Side-chain replacements in a nanobody against a bacterial DUF2185 domain-containing protein

The starting design is a nanobody that rests all three CDR loops against its target, a bacterial DUF2185 domain-containing protein.

Target sequence: MKFPFEDAPNMATITCCHVIDREKPILYVSHDADDGMWQFLCGEVHELEDGKIVSLYKIFDMDNTVGALYKMPCGYCAERAAVTEGWTIRKK

Starting nanobody: QLQLVESGGGLVQAGGSMRLSCAASGTVILPYVGWHRQAPGKQRELVAKISFLSSSYDDSVKGRFTISRDNTKNTVYLQMNSLKVEDTAVYYCAATWLGRRPYSYWGQGTQVTVSS

A model of the two together, with the target as the first chain:
């Protein structure tokens, strides 16, 4: 699947150690209103220690199904129950 | 356990300068950090904030205060120049996690007193 985001592939994004370590799938995505940051998190409750910074390309390479959200505007988030399910998008 | 430690506060004459530091324990990433202040009898107010992409300031401090970060030291700074008596307050740093349920970690605060 072609990289669909308008953001640069090397743009910094926030994820959690659970995703990077391939322990949990990406189930929550946020496109933050304050600065346009993307977050790609599992479904767990997180502490700051869980946070990791990776490129947007790295996230897409790990799970290209997040590419469906490429047009999600700032201030919105998306959740799904499993990798095989569709995204439910809502305004934060 | 995550801890945020403010330092650098104290007594300074009006017109002077002071640099506050906010250091995080461990190897935690600080994607969003804000400096807040609370003067006696007043509500806590955001003074400046920084992310990896941008920074912003309250109008009352623009041109006088600068927020910056040093990721190699996991530390965020607030450089305060041209200090005024009305800048007197307890200054707090807060690190915000903006995930599914946003949460802020707060430091203990450091007193800044500006005398005329």
């Amino acid at each position: 699947m072609k990289f669909p985001f308008e953001d640069a592939p090397n743009m910094a994004t926030i994820t959690c150690c659970h995703v990077i370590d391939r322990e949990k799938p990406i189930l929550y995505v946020s496109h933050d209103a304050d600065d346009g940051m993307w977050q790609f998190l599992c479904g767990e409750v997180h502490e700051l220690e869980d946070g990791k910074i990776v490129s947007l390309y790295k996230i897409f390479d790990m799970d290209n199904t997040v590419g469906a959200l490429y047009k999600m505007p700032c201030g919105y988030c998306a959740e799904r129950a499993a990798v095989t399910e569709g995204w439910t998008i809502r305004k934060k | 356990q995550l801890q945020l430690v403010e330092s650098g506060g104290g007594l300074v004459q009006a017109g002077g300068s002071m640099r506050l530091s906010c250091a995080a324990s461990g190897t935690v990433i600080l994607p969003y950090v804000g400096w807040h202040r609370q003067a006696p009898g007043k509500q806590r107010e955001l003074v400046a904030k920084i992310s990896f992409l941008s920074s912003s300031y309250d109008d009352s401090v623009k041109g006088r205060f600068t927020i910056s970060r040093d990721n190699t030291k996991n530390t965020v700074y607030l450089q305060m120049n041209s200090l005024k008596v009305e800048d007197t307050a307890v200054y707090y740093c807060a690190a915000t996690w903006l995930g599914r349920r946003p949460y802020s970690y707060w430091g203990q605060g450091t007193q800044v007193t500006v005398s005329s």

Numbering is sequential along each chain and follows no antibody scheme. In CDR1, P31 and Y32 lie against target I14. In CDR2, K49 and S51 engage the acidic target residues D34 and D35, while F52 covers target M37 and I53. W97 of CDR3 sits among target I14, L41, H46, L48 and G51.

All structures and effects here are computed rather than measured, with each outcome taken from the score of a predicted interface. Each step modifies the best design so far, called the incumbent.

The first step, Y32→R, scores above the starting design. Tyrosine touches target I14 and hydrogen-bonds to target D32, whereas arginine forms salt bridges with target D32 and D35. A positive charge probably suits this acidic patch, and R32 is carried forward.

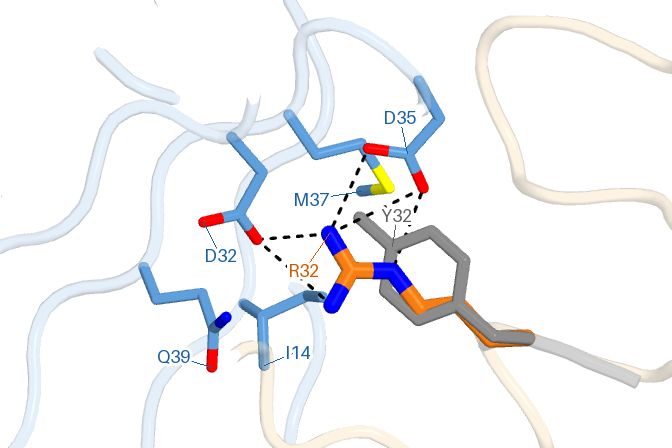
Y32→R beside target I14, D32, D35, M37 and Q39, with the old side chain gray, the new one orange and target residues blue. These views use one predicted model apiece and draw its polar contacts as dashes; a bond that most other predictions lack is treated as absent in the text.

Next, Y105→V in CDR3 is predicted to be beneficial. Both side chains rest on target L48, but with valine present, binder A95 reaches that leucine too, and the backbone of binder L98 hydrogen-bonds to target Q39. The smaller residue may let the loop settle closer. V105 joins the incumbent.

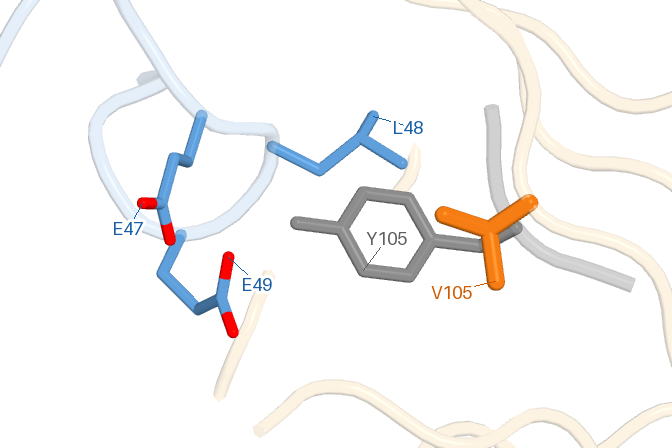
Y105→V with target E47, L48 and E49.

The replacement P31→M is inferior by the score. Proline lies on target I14, while methionine reaches target L48 instead. Binder L30 gains contact with target G51 and I53, but binder L2 and V28 let go of target E49, a loss that may outweigh the gain. The incumbent stands.

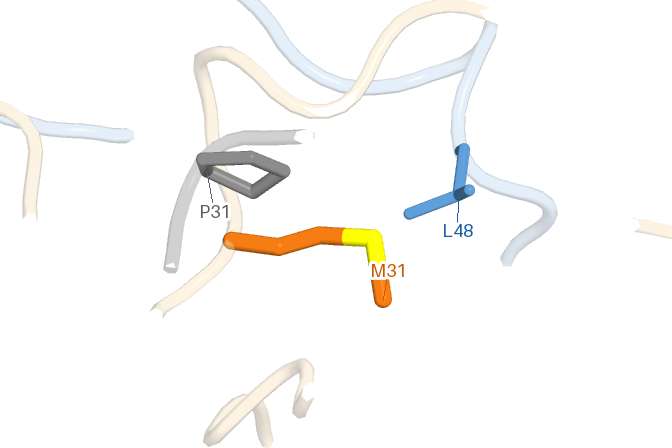
P31→M near target L48, with the old binder laid onto the new pose.

Reverting with R32→Y scores below the incumbent. Tyrosine touches target I14 and M37 and hydrogen-bonds to target D32 and D35, but gives up the salt bridges. As in the first step, charge pairing appears more valuable in this pose, so arginine stays.

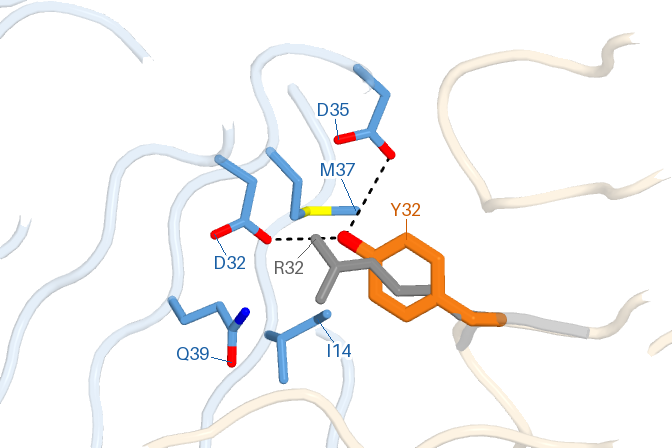
R32→Y among target I14, D32, D35, M37 and Q39.

The combination P31→M + F52→L + R101→E + P102→R is superior by the score. The pose shifts, M31 meets target L48, and binder L30 settles on target G51 and I53. L52 keeps phenylalanine's contacts with target M37 and I53 but leaves target A12. Where R101 touched target V45, E101 forms a salt bridge with target R90 and lies against target K92. Position 102 has no steady contact before or after.

The new charge pair is a plausible contributor, although no single replacement can take the credit. Since P31→M alone lowers the score, its companions evidently matter. All four enter the incumbent.

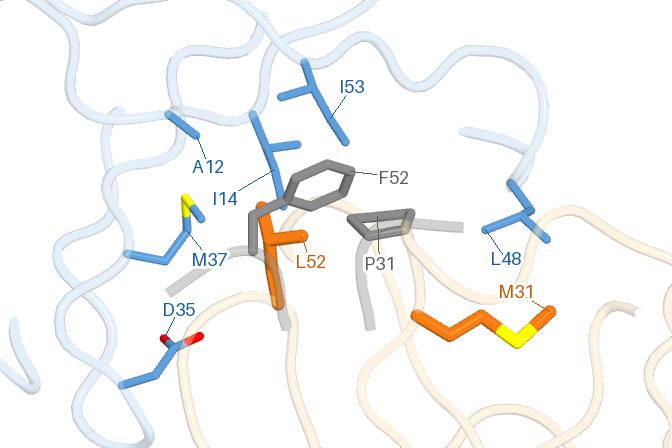
F52→L and P31→M with target A12, I14, D35, M37, L48 and I53.

L30→Y is predicted to be deleterious. Leucine spans target L48, G51 and I53; tyrosine adds target K52 and a hydrogen bond to the target G51 backbone, but misses L48. That hydrophobic contact may be worth more than the added polar one, and leucine is retained.

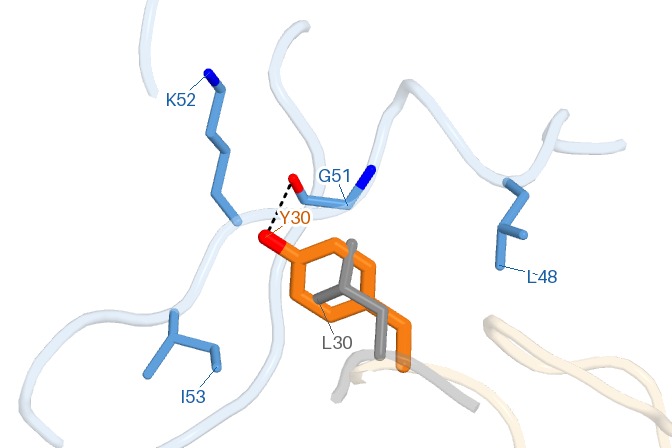
L30→Y against target L48, G51, K52 and I53.

With G26→F, the design scores far below the incumbent. Glycine only grazes target L48 and E49. Phenylalanine presses on that leucine, and in the shifted pose binder L30 loses it, while binder L53 loses its backbone hydrogen bond to target D35. The loop may need glycine's small size or backbone freedom, and G26 stays.

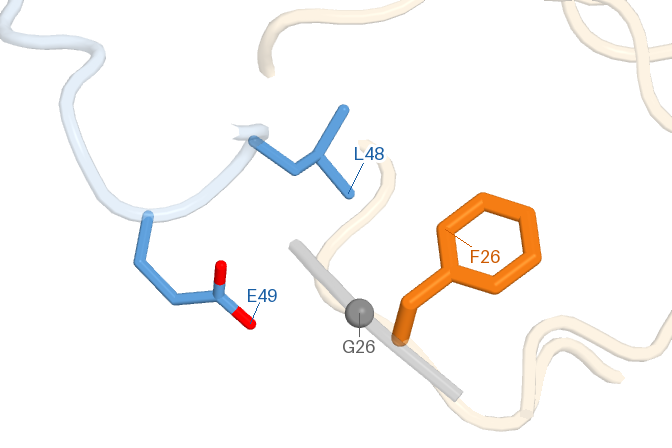
G26→F next to target L48 and E49.

The step L98→P is far inferior by the score. In the incumbent, leucine nestles among target L41, H46, L48, D50 and G51. Proline instead touches target I14 and makes a backbone hydrogen bond to target Q39, and the nanobody moves. Losing leucine's close fit is the likely cost, so the replacement is dropped.

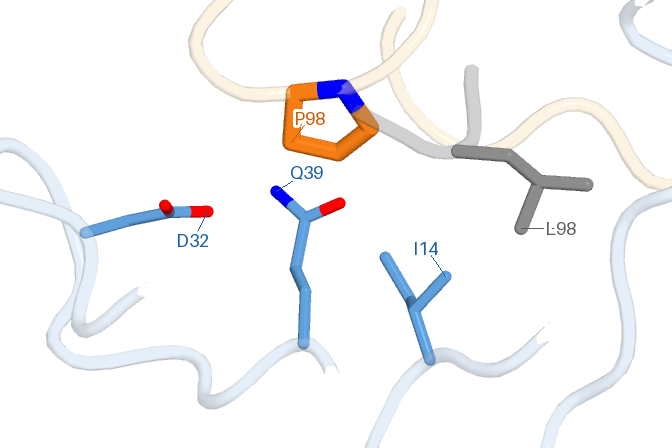
L98→P with target I14, D32 and Q39, the old binder superimposed on the new pose.

Together, L30→G + S54→I + W97→P + L98→I are predicted to be strongly deleterious. The variant cannot be placed reliably on the target, so its contacts are unknown. In the incumbent, which is kept, L30, W97 and L98 all touch target L48, and S54 hydrogen-bonds to the target D34 backbone. Disturbing both regions may be too much, but the individual effects cannot be separated.

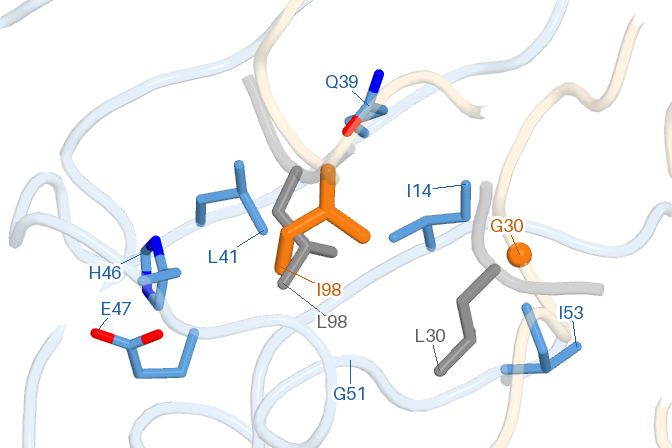
L98→I and L30→G with target I14, Q39, L41, H46, E47, G51 and I53.

On its own, W97→V scores far lower than the incumbent. Tryptophan hydrogen-bonds to the target H46 backbone and leans on target L48, whereas valine makes no lasting contact. The salt bridge from binder E101 to target R90 also disappears, suggesting that the indole helps position the rest of CDR3. W97 remains.

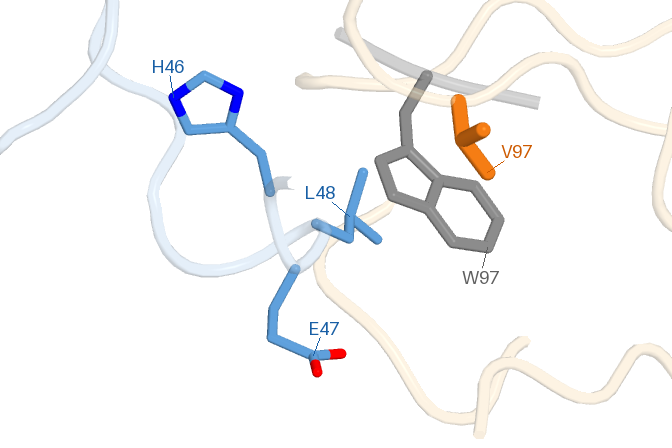
W97→V beside target H46, E47 and L48.

A large deleterious effect is predicted for L98→Q. Glutamine leaves leucine's site around target L41 and L48, lying against target K92 and making backbone hydrogen bonds to target Q39 and K92 as the pose changes. A polar amide seems a poor substitute at this largely hydrophobic site, and it is discarded.

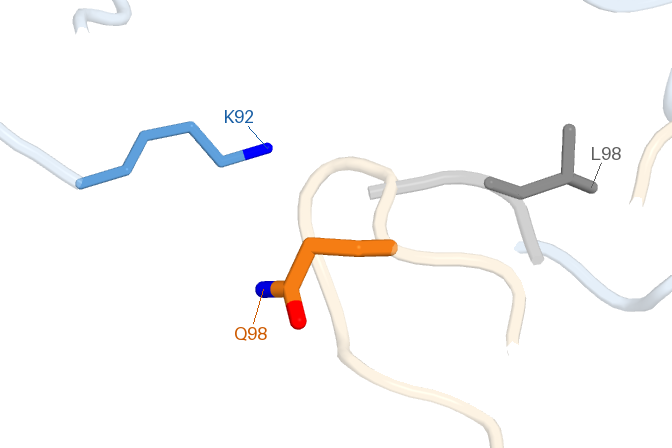
L98→Q near target K92, with the old binder overlaid on the new pose.

The set R32→Y + L52→F + E101→R + V105→Y is greatly inferior by the score. Y32 touches target D34, replacing an arginine that now sits near the like charge of target K92. F52 trades target I53 for A12, and position 105 has no steady contact either way. R101 merely brushes target V45, giving up the salt bridge to target R90. That loss may contribute, but the pose also moves and no replacement is isolated. None is adopted.

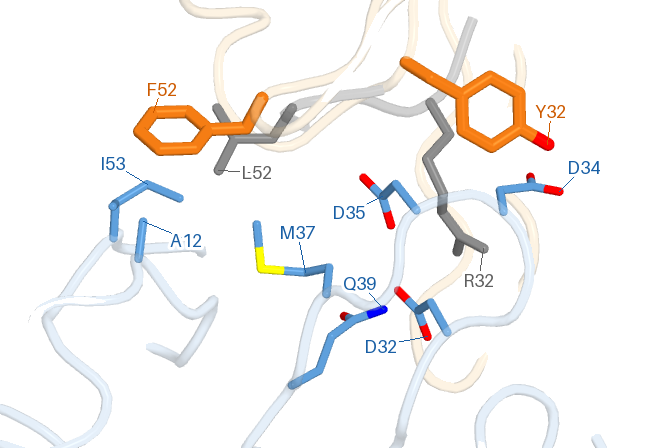
L52→F and R32→Y with target A12, D32, D34, D35, M37, Q39 and I53.

L52→E + S54→D + L98→G + R100→K scores far below the incumbent. In a shifted pose, E52 puts a charge against hydrophobic target M37 and I53, and D54 lies against acidic target D35 instead of bonding to the target D34 backbone. G98 gives up leucine's packing. K100 exchanges a hydrogen bond to the target H46 backbone for a salt bridge with target E79, which apparently cannot compensate. The incumbent is unchanged.

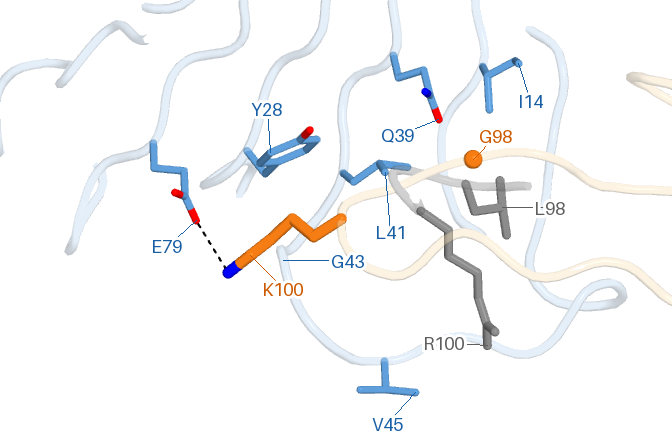
L98→G and R100→K with target I14, Y28, Q39, L41, G43, V45 and E79.

The reversion M31→P is predicted to be highly deleterious. Proline returns to target I14, methionine's contact with target L48 is lost, and binder L30 leaves target G51 and I53 as the pose shifts. Methionine therefore stays. It was unfavorable when first tried alone, so its value depends on the replacements that later accompanied it.

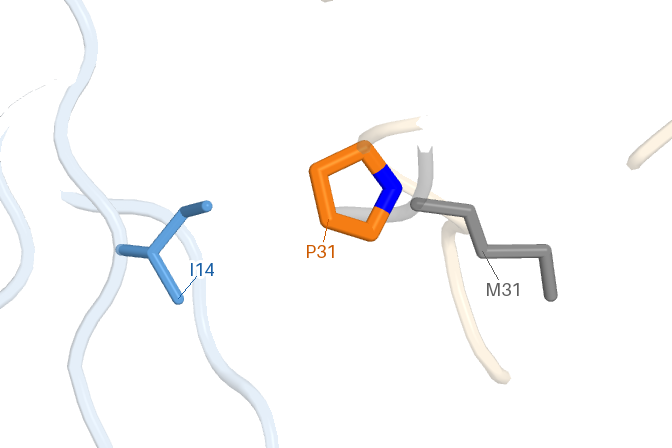
M31→P at target I14, with the old binder laid onto the new pose.

By the score, I29→V + T96→P + S104→D + V105→Y is far inferior. V29 retains little of isoleucine's contact with target I53, P96 only skims target L48, and position 104 stays out of steady contact. Y105 gains hydrogen bonds to target E47 and the target L48 backbone, yet binder L30 loses target L48 and binder W97 loses its bond to target H46. The new contacts may displace more useful ones, and the set is rejected.

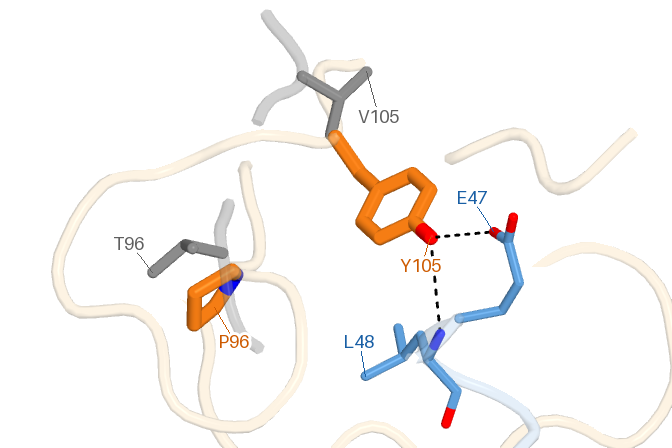
V105→Y and T96→P beside target E47 and L48.

The step L30→I + L52→I + L98→P + R100→F scores far below the incumbent. The pose shifts, I30 trades target L48 for K52, and I52 adds target I14. P98 leaves leucine's site for target I14 and Q39, while F100 loses arginine's hydrogen bond to the target H46 backbone. L98→P is costly alone and may explain much of the decline.

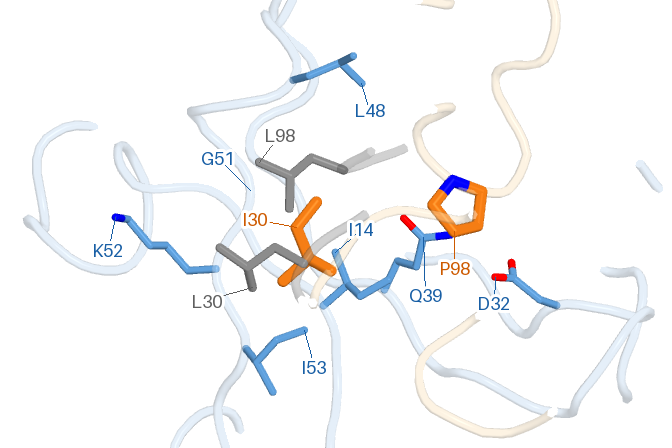
L98→P and L30→I with target I14, D32, Q39, L48, G51, K52 and I53, the old binder overlaid on the new pose.

The best design is thus the incumbent from the fifth step, carrying P31→M + Y32→R + F52→L + R101→E + P102→R + Y105→V. It scores far above the start, and its interface is predicted with confidence.

Final nanobody: QLQLVESGGGLVQAGGSMRLSCAASGTVILMRVGWHRQAPGKQRELVAKISLLSSSYDDSVKGRFTISRDNTKNTVYLQMNSLKVEDTAVYYCAATWLGRERYSVWGQGTQVTVSS

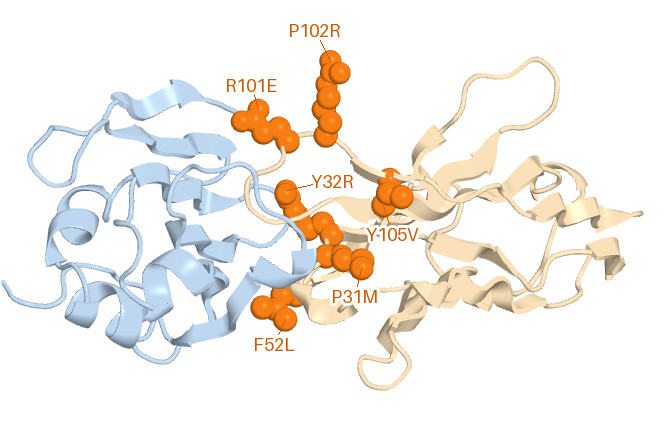
The final complex, with the target pale blue, the binder pale orange and side chains that differ from the start as orange spheres.

Against this target, the predictions favor a hydrophobic cluster around target L48: leucines at binder positions 30 and 98, tryptophan at 97 and, in the final pose, methionine at 31. Binder L52 extends the nonpolar contact to target M37 and I53. Polar residues complete the interface, with binder K49, S51 and S54 engaging target D34 and D35, and binder E101 pairing with target R90, although none of these, nor L52, is tested alone. Arginine at binder position 32 and valine at 105 are favored over tyrosine in the earlier pose; their final contacts do not explain a continuing benefit.

The predictions disfavor a bulky ring at binder position 26 or 30, a small side chain such as valine at 97, and proline or glutamine at 98. New hydrogen bonds and salt bridges do not appear to repay a disrupted cluster around target L48.